Replacements in an antibody Fv modeled against a Rhizobium toxin

Target, a toxin from Rhizobium: MSVKSRSCKLLPKARQDLEAIWRYTFETWSLQQANTYYSELIGCFPELAAGTARGRKVSGIKPDYLALACGSHFIIYKGDAQTLTIIRILHRRMNIAAHL

Starting Fv, with each chain numbered sequentially: VH: EVQLQESGPGLVKPSQSLSLTCTVTGYSFTSDDILNWLRQLPGNKLEWMGYIIYSGSTLYNPSLKRRISITRDTSKNQFFLQLNSVTTEDTATYYCARKTVINNKIKQYWGQGTSVTVSS VL: DIQMTQTTSSLSASLGDRVTISCRASQDIVGYLNWYQQKPDGTVKLLIYYSSKLLSGVPSRFSGSGSGTDYSLTISNLDQDDIATYFCQQLGGTSRTFGGGTKLEIK

A model of the two together, with the target as the first chain:
């Protein structure tokens, strides 16, 4: 039995979130740690697209938005039958509704 | 021992450019280096100006973005600040600072600072 | 732009005391905050990064805490070497803004 993966799109703000996370990690720790953590975050996208990982609903945001914990961040996404859309990547300590 | 030293003119006339050099001794630049310029304005006000990394990529404080340029010369272990169109509000003590990783430990080094006065 | 406020500009204490220096951000910075020490001679050192992590070589009597918008630096068992001005810096936004500093003096 195979799981059919959806295509994955990153909104511009989600790309900006990834770049900022990489930059902060590099500024604070190291190049190796920044690259490793970046890879961990983007490694969650195929799992969401394939349905092998599933986020949870979050109160106070649009009902079709889900949040998956990945590392120190939530991946905020939505999807239909064919496309997974990454909306934001927010620190787990943030108020998600306030930053959408 | 790693040391940073700022150098450049202590007096600059308004509307001219301020140019400073930071010389790093005791260690060569690596891909982990983040090379910062900062300044301390009157009233103890610290301001981060920007940085350059080993690849040459920069990040600037938005308040200075139109006037600032940071460059580096990895072969000389130097990096440079240019601030254009200075006014008396640019009078400050200027610091260079290096954040890096040595033996898997985070290290940060600051120069002693150099005083720059902008005056006619 | 994220503003950083250190409402106490000057603090006097005795050797051996425990003091707390406060820093407030204009918005949630999720622990993206550093603490610096500037000695009277102008020498600057990073003490604490990511709000609570001690840089190697910094005495354990320094500690950082806080979340959201409210952060603090605590110095236990004050020593003569702790005479300095202490600055917080936010790294949650692109401006990397510092607080106004808190000068610590020993009575």
């Amino acid at each position: 039995m195979s799981v059919k993966s959806r295509s994955c799109k990153l909104l511009p703000k989600a790309r900006q979130d990834l770049e900022a996370i990489w930059r902060y990690t590099f500024e604070t720790w190291s190049l190796q740690q920044a690259n490793t953590y970046y890879s961990e975050l983007i490694g969650c996208f195929p799992e969401l697209a394939a349905g092998t990982a599933r986020g949870r609903k979050v109160s106070g945001i649009k009902p079709d938005y889900l949040a998956l914990a990945c590392g120190s961040h939530f991946i905020i996404y939505k999807g239909d039958a064919q496309t997974l859309t990454i909306i934001r990547i927010l620190h787990r300590r943030m108020n998600i509704a306030a930053h959408l | 021992e790693v040391q940073l030293q700022e150098s450049g003119p202590g007096l600059v006339k308004p509307s001219q450019s301020l140019s400073l050099t930071c010389t790093v001794t005791g260690y060569s630049f690596t891909s982990d280096d983040i090379l910062n310029w900062l300044r301390q304005l009157p009233g103890n006000k610290l301001e981060w100006m920007g940085y350059i990394i080993y690849s040459g990529s920069t990040l600037y404080n938005p308040s200075l973005k139109r006037r600032i340029s940071i460059t580096r010369d990895t072969s000389k272990n130097q990096f440079f600040l240019q601030l254009n169109s200075v006014t008396t509000e640019d009078t400050a003590t200027y610091y260079c600072a290096r954040k890096t990783v040595i033996n898997n430990k985070i290290k940060q080094y600051w120069g002693q600072g150099t005083s720059v006065t902008v005056s006619s | 732009d994220i503003q950083m406020t250190q409402t106490t500009s000057s603090l006097s204490a005795s050797l051996g005391d425990r003091v707390t220096i406060s820093c407030r951000a204009s918005q949630d910075i999720v622990g993206y905050l550093n603490w610096y020490q500037q000695k009277p001679d102008g020498t600057v050192k990073l003490l604490i990064y990511y709000s609570s992590k001690l840089l190697s070589g910094v005495p354990s009597r320094f500690s950082g805490s806080g979340s959201g918008t409210d952060y603090s630096l605590t110095i236990s068992n004050l020593d003569q070497d702790d005479i300095a001005t202490y600055f917080c810096q936010q790294l949650g936004g692109t401006s990397r803004t510092f607080g106004g500093g808190t000068k610590l003096e020993i009575k």

All structures and binding effects described here were computed, and none was tested in the laboratory.

The first mutant combined heavy-chain D32I with light-chain Y50W. Asp32 had hydrogen-bonded to the backbone of target Leu31, while Tyr50 had rested against target Tyr24 and Trp29 and hydrogen-bonded to His91. Computed binding went down relative to the starting design, which was kept. No reliable complex was obtained, although the loss of the carboxylate and phenolic hydroxyl may have removed useful hydrogen bonds.

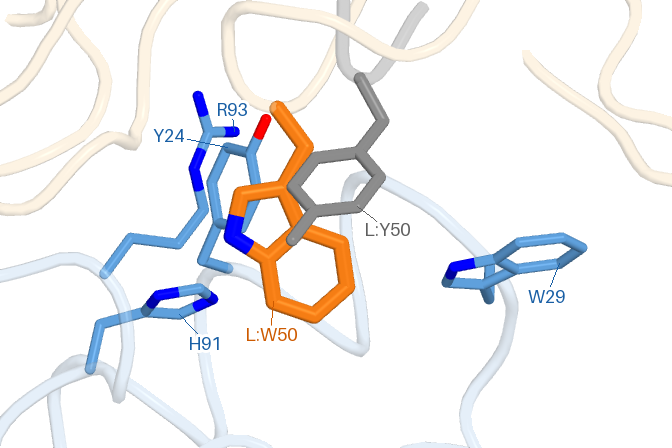
Light-chain Y50W near target Tyr24, Trp29 and His91, with the old side chain in gray, the new one in orange and target residues in blue. Here and below, any dashes link polar atoms that lie close in one sampled model; a bond that most other predictions lack is treated as absent in the text.

Heavy-chain I34T and light-chain Y32F altered an isoleucine lying against target Phe26 and Glu27 and a tyrosine touching target Tyr24. This mutant scored below the starting design and was set aside. Its placement on the toxin was uncertain, so contacts could not explain the result; threonine may have offered Phe26 too little nonpolar surface.

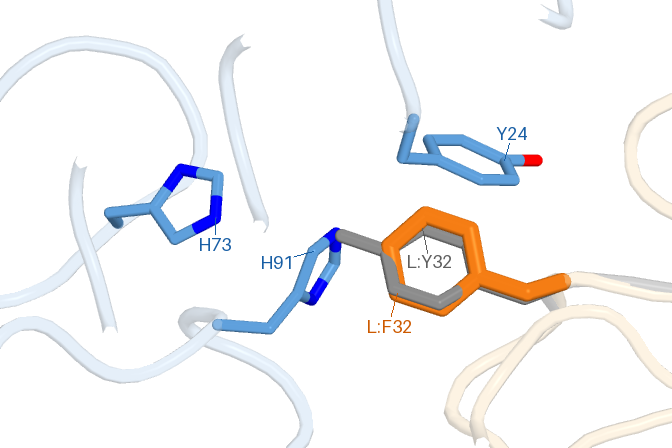
Light-chain Y32F, superimposed on the earlier pose, near target Tyr24, His73 and His91.

Heavy-chain L59N replaced a leucine that contacted target Arg23, and light-chain Y32R replaced the tyrosine beside target Tyr24. The pair was expected to enhance affinity and became the best design so far. Asn59 formed a hydrogen bond to target Glu27, while Arg32 maintained the contact with Tyr24. Arginine's long chain and flat, charged tip suit an aromatic neighbor, but either replacement could have supplied the gain.

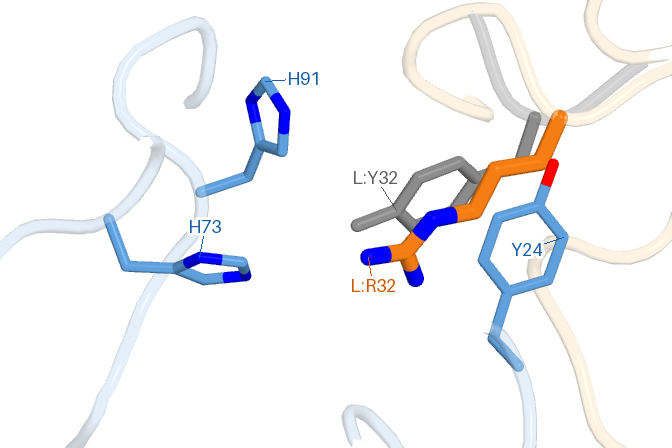
Light-chain Y32R with target Tyr24, His73 and His91.

On this background, heavy-chain I53L was paired with light-chain Y50A. Ile53 had touched target Phe26, and Tyr50 had lain against target Tyr24 and Trp29. Computed binding went up sharply, and both replacements were carried forward. Leu53 reached target Trp22 as well as Phe26, and Ala50 still touched Trp29. Heavy-chain Lys99 gained contact with target Glu27, while heavy-chain Asn59 lost its bond to that residue. Leucine's more distant branch point may have fitted the aromatic patch better, and alanine may have relieved crowding.

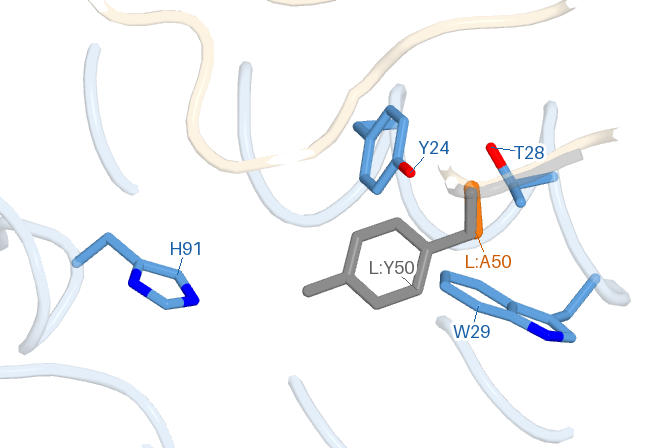
Light-chain Y50A with target Tyr24, Thr28, Trp29 and His91.

Heavy-chain K99R was then tested with light-chain R32Y. Lys99 had hydrogen-bonded to the backbone of target Phe26 and Trp29 and lain along Glu27; Arg32 had contacted target Tyr24. The mutant scored far below the best design so far. Arg99 bonded to the backbone of Phe26 and Glu27 instead, heavy-chain Ile106 lost contact with Trp29, and Tyr32 touched Tyr24 and target His91. Lysine's compact amino group probably matched the backbone oxygens at this helix end better than arginine's broad tip, although the tyrosine may also have contributed.

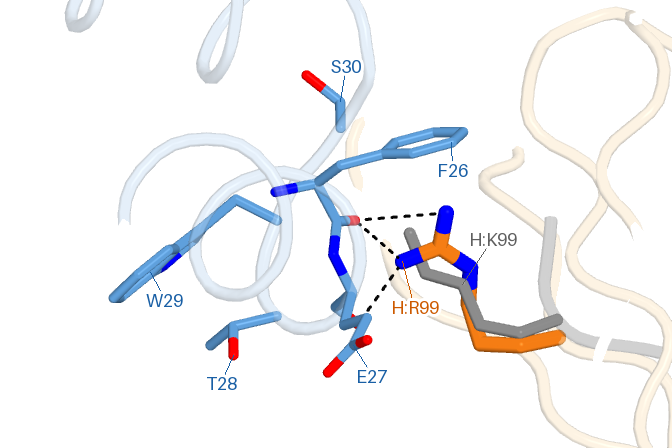
Heavy-chain K99R with target residues Phe26 through Ser30.

Heavy-chain D32V and K99N changed two residues that bonded to the target backbone, Asp32 at Leu31 and Lys99 at Phe26 and Trp29. The replacements were expected to reduce affinity greatly and were dropped. Modeling gave no dependable binding arrangement. Valine has no side-chain hydrogen-bonding group, and asparagine lacks lysine's reach and charge, so both backbone attachments may have suffered.

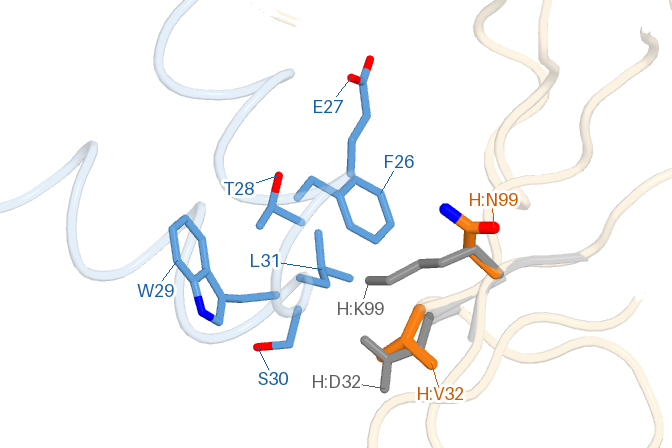
Heavy-chain K99N and D32V, superimposed on the earlier pose, with target residues Phe26 through Leu31.

Light-chain G31S and A50G involved a glycine that only grazed target Tyr24 and Arg93 and the alanine touching target Trp29. Computed binding went down. Ser31 remained as marginal as the glycine had been, and Gly50 lost the Trp29 contact, only brushing Tyr24. Alanine's methyl group may have supplied useful packing or loop stiffness at a position that otherwise seemed to favor little bulk.

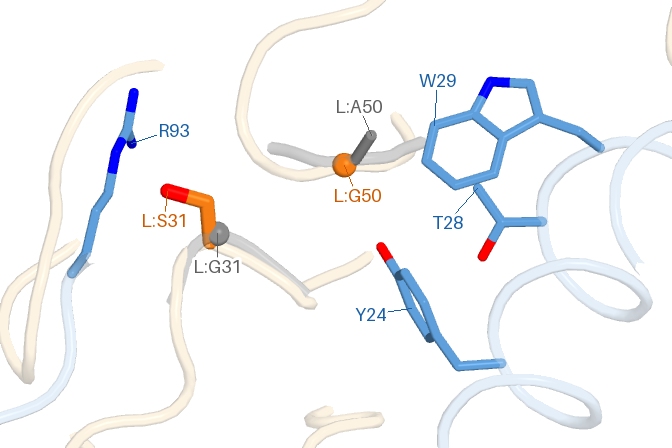
Light-chain A50G and G31S with target Tyr24, Thr28, Trp29 and Arg93.

In the mutant carrying heavy-chain N104G and light-chain R32L, the original asparagine had made no consistent target contact, whereas the arginine had rested on target Tyr24. It scored far below the best design so far. Gly104 also stayed clear of the target, Leu32 touched Tyr24 and target Trp29, and heavy-chain Asp32 lost its bond to target Leu31. The added nonpolar contact did not prevent the decline, which may have reflected the missing charge or a more flexible CDR-H3 loop.

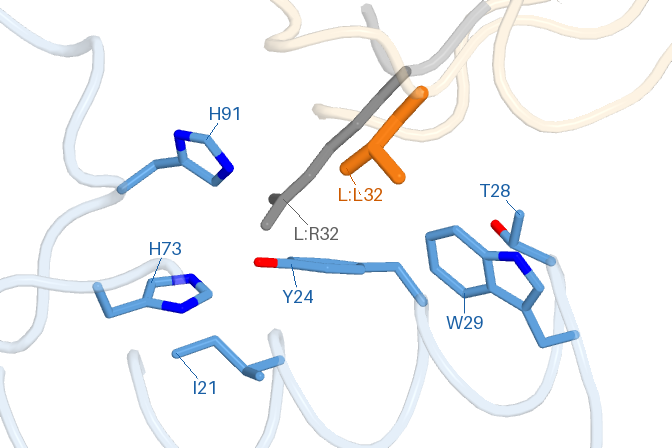
Light-chain R32L with target Ile21, Tyr24, Trp29 and His91.

Heavy-chain K99R was next combined with light-chain R32I, replacing the lysine bonded to the backbone of target Phe26 and Trp29 and the arginine beside target Tyr24. Computed binding went down steeply. Arg99 again bonded to Phe26 and Glu27, and Ile32 kept the Tyr24 contact. Heavy-chain Leu53 separated from target Trp22, and light-chain Tyr49 and Ala50 from Trp29. The recurring loss of packing at Trp29 suggested that Arg99 disturbed this region, though both mutants containing it also lacked Arg32.

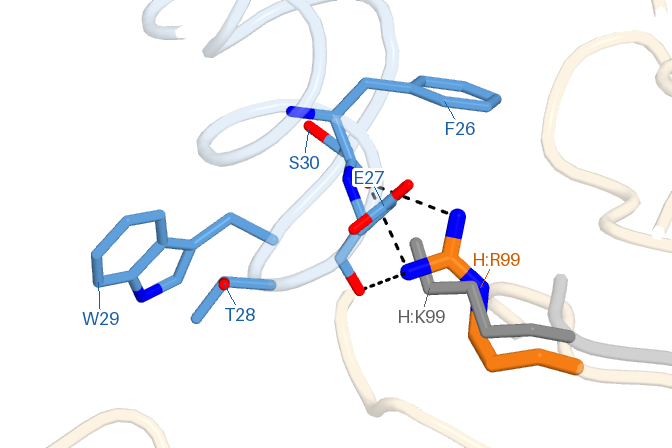
Heavy-chain K99R with target Phe26, Glu27, Thr28, Trp29 and Ser30.

Heavy-chain L53I and light-chain R32E acted on the leucine spanning target Trp22 and Phe26 and the arginine against target Tyr24. The combination was expected to reduce affinity and was not retained. Ile53 reached only Phe26, as it had in the starting design, which supported a preference for leucine's shape. Glu32 still touched Tyr24, but its negative charge may have been less suited to the ring.

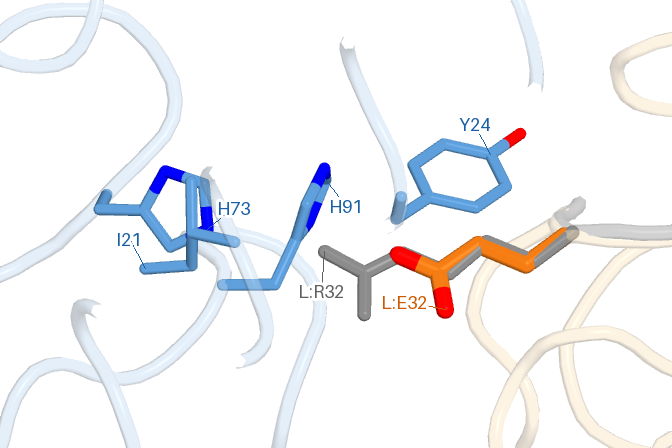
Light-chain R32E with target Ile21, Tyr24, His73 and His91.

Heavy-chain N59L was paired with the light-chain framework replacement Y49K. Asn59 had been resting against target Arg23, and Tyr49 against target Thr28 and Trp29. The mutant scored above the best design so far and took its place. Lys49 preserved both contacts and added a hydrogen bond to the Thr28 backbone, though light-chain Ala50 lost touch with Trp29. Leu59 lay against Arg23, which gained hydrogen bonds from heavy-chain Tyr51 and Ser57. These added bonds plausibly explained the gain, and the return of Leu59 suggested that asparagine had not been essential there.

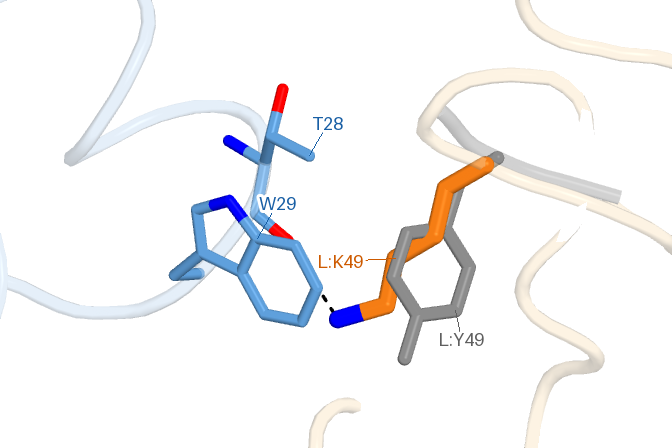
Light-chain Y49K with target Thr28 and Trp29.

Heavy-chain Y51F and S57F removed two hydroxyl groups. Tyr51 had hydrogen-bonded to target Arg23 and Glu27 and leaned on the latter, and Ser57 had bonded to Arg23. Computed binding went down markedly, and the mutant could not be positioned reliably on the toxin. Phenylalanine cannot make those bonds, and its bulk at position 57 may also have crowded Arg23.

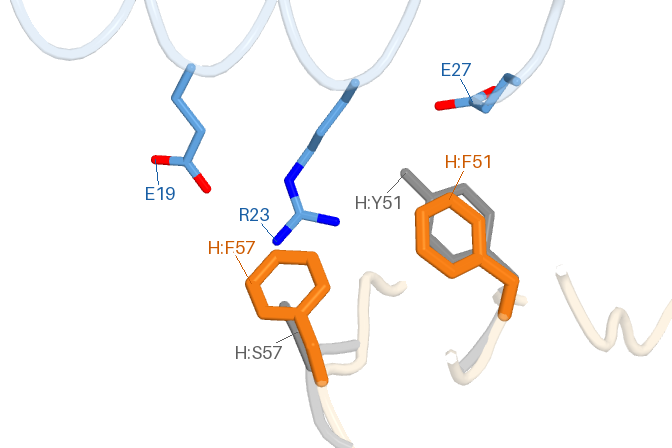
Heavy-chain Y51F and S57F, superimposed on the earlier pose, with target Glu19, Arg23 and Glu27.

Light-chain K49Y and R96M replaced the lysine that bonded to the target Thr28 backbone and touched Trp29, and the arginine that formed a salt bridge with target Glu27. A large reduction in affinity was expected. The Fv shifted on the toxin, with Tyr49 touching only Thr28 and Met96 scarcely reaching Glu27. Heavy-chain Tyr51 and Ser57 lost their bonds to target Arg23, and heavy-chain Leu53 left target Trp22. Because Tyr49 had been tolerated earlier, the missing salt bridge was the likelier main cause.

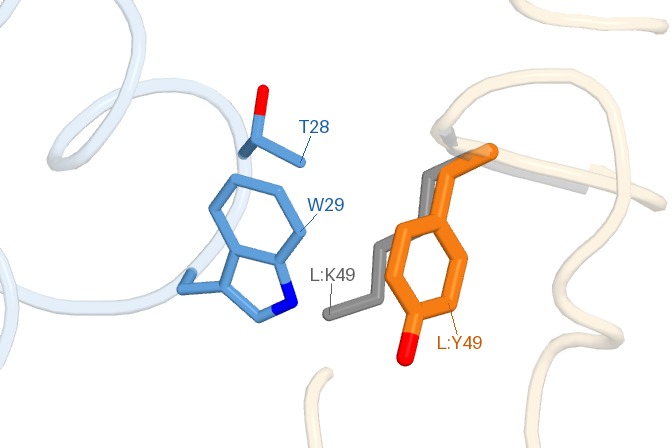
Light-chain K49Y with target Thr28 and Trp29.

Heavy-chain I34H and T58Q changed the isoleucine against target Phe26 and Glu27 and a threonine whose backbone bonded to target Arg23. Computed binding was essentially unchanged, and the best design so far was kept. His34 preserved both contacts, and Gln58 retained the backbone bond, which needs no particular side chain. Heavy-chain Tyr51 disengaged from Glu27 while light-chain Leu91 moved against it, so losses and gains may have balanced.

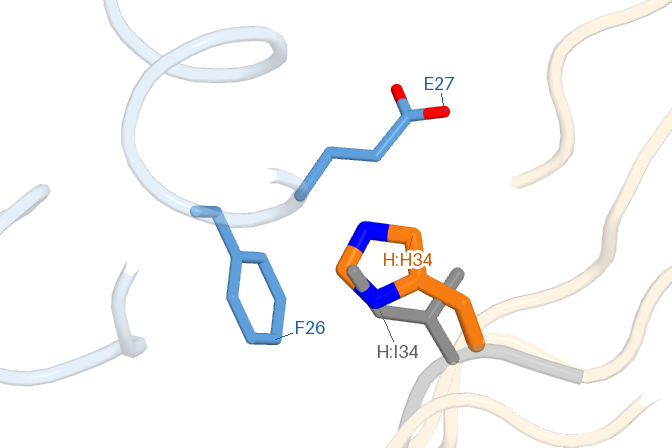
Heavy-chain I34H with target Phe26 and Glu27.

Heavy-chain L59S and light-chain R96Y were applied to the leucine against target Arg23 and the arginine paired with target Glu27. The mutant scored far below the best design so far. Tyr96 hydrogen-bonded to both target residues and rested on Glu27, and light-chain Ala50 regained target Trp29. However, Ser59 made no lasting contact, heavy-chain Ser57 lost its Arg23 bond, and heavy-chain Lys99 no longer lay against Glu27. Neutral hydrogen bonds apparently could not offset the combined loss of the salt bridge and leucine packing.

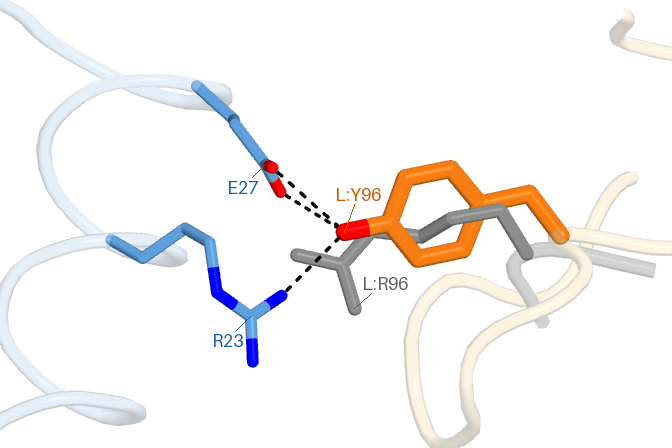
Light-chain R96Y with target Arg23 and Glu27.

Heavy-chain S31G and D32N concerned the edge of the interface, where both original residues now only brushed target Phe26 and Leu31, and Asp32 also Ser30. No appreciable change in affinity was expected, and neither replacement was adopted. Gly31 remained peripheral, and Asn32 hydrogen-bonded to the Leu31 backbone. Light-chain Ala50 gained contact with target Trp29 as light-chain Lys49 lost it. The bond to Leu31 therefore seemed to add little in this setting.

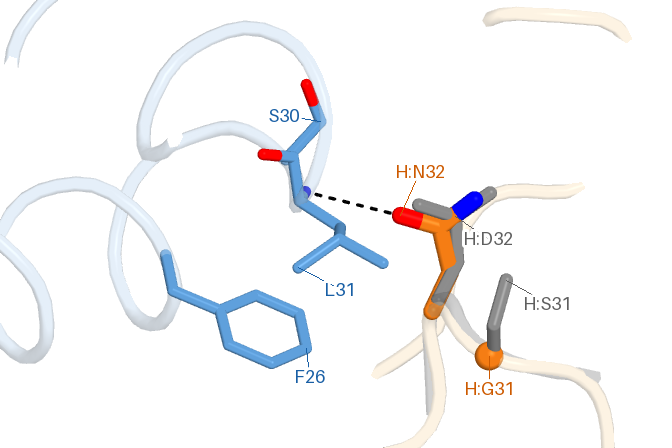
Heavy-chain D32N and S31G with target Phe26, Ser30 and Leu31.

Heavy-chain V101I enlarged a valine that lightly touched target Trp29 and Ser30, and light-chain L91P replaced a leucine against target Tyr24. Computed binding went down substantially. Ile101 settled against Ser30 and Pro91 still met Tyr24, but heavy-chain Ser57 lost target Arg23, heavy-chain Lys99 lost target Glu27, and light-chain Lys53 lost Trp29. Proline may have distorted CDR-L3, or the larger isoleucine may have displaced its neighbors.

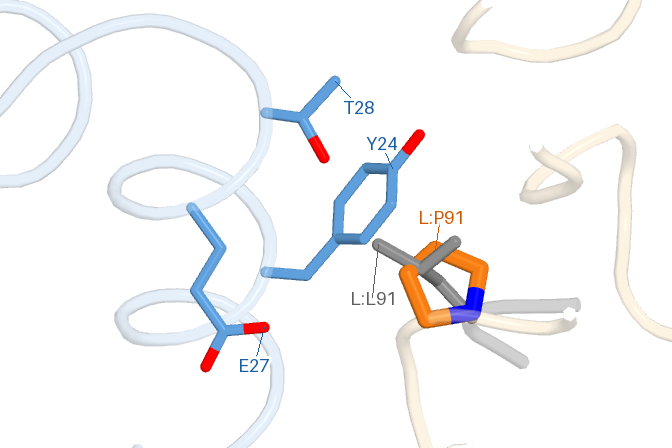
Light-chain L91P with target Tyr24, Glu27 and Thr28.

Heavy-chain Y51F was also tested with light-chain K49D. Tyr51 had bonded to target Arg23 and Glu27, and Lys49 had bonded to the target Thr28 backbone while touching Trp29. The mutant scored far below the best design so far and yielded no trustworthy model of the complex. Phenylalanine lacks the bridging hydroxyl, and aspartate cannot donate a hydrogen bond to a backbone oxygen, so either loss could have been responsible.

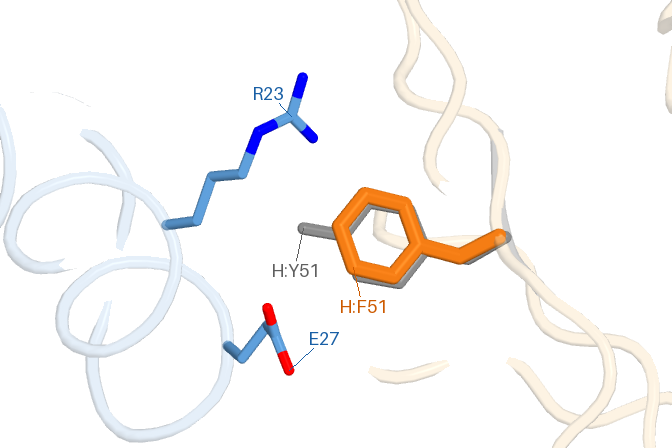
Heavy-chain Y51F, superimposed on the earlier pose, with target Arg23 and Glu27.

The best design overall carried heavy-chain I53L and light-chain Y32R, Y49K and Y50A, with heavy-chain position 59 restored to leucine. It scored far above the starting design, and its interface was predicted with confidence.

Final Fv sequence: VH: EVQLQESGPGLVKPSQSLSLTCTVTGYSFTSDDILNWLRQLPGNKLEWMGYILYSGSTLYNPSLKRRISITRDTSKNQFFLQLNSVTTEDTATYYCARKTVINNKIKQYWGQGTSVTVSS VL: DIQMTQTTSSLSASLGDRVTISCRASQDIVGRLNWYQQKPDGTVKLLIKASSKLLSGVPSRFSGSGSGTDYSLTISNLDQDDIATYFCQQLGGTSRTFGGGTKLEIK

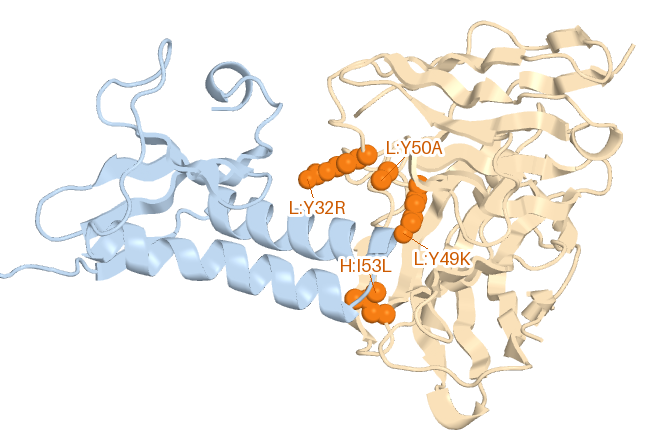
The final complex, with the target in pale blue, the Fv in pale orange and side chains that differ from the start as orange spheres.

The predictions favored a binder centered on the toxin helix running from Trp22 to Trp29, although paired replacements left individual contributions uncertain. At target Glu27 they favored the positive charge of light-chain Arg96. At the helix end they favored lysines at heavy-chain 99 and light-chain 49, which donated hydrogen bonds to the target backbone. Target Arg23 was best served by the hydroxyls of heavy-chain Tyr51 and Ser57, the backbone at heavy-chain 58 and the nonpolar side chain of heavy-chain Leu59.

The target's aromatic residues called for well-fitted packing: heavy-chain Leu53 against Trp22 and Phe26, heavy-chain Ile34 or histidine against Phe26, light-chain Arg32 and Leu91 against Tyr24, and heavy-chain Ile106 and light-chain Lys53 against Trp29, with a small alanine nearby at light-chain 50. Light-chain Val30 covered target His91 and Met94. The predictions disfavored mutants that replaced heavy-chain Lys99, even with arginine, removed the heavy-chain Tyr51 hydroxyl, or gave up light-chain Arg32 or Arg96. They also disfavored those with an acid at light-chain 49, proline at light-chain 91, or tryptophan or glycine at light-chain 50.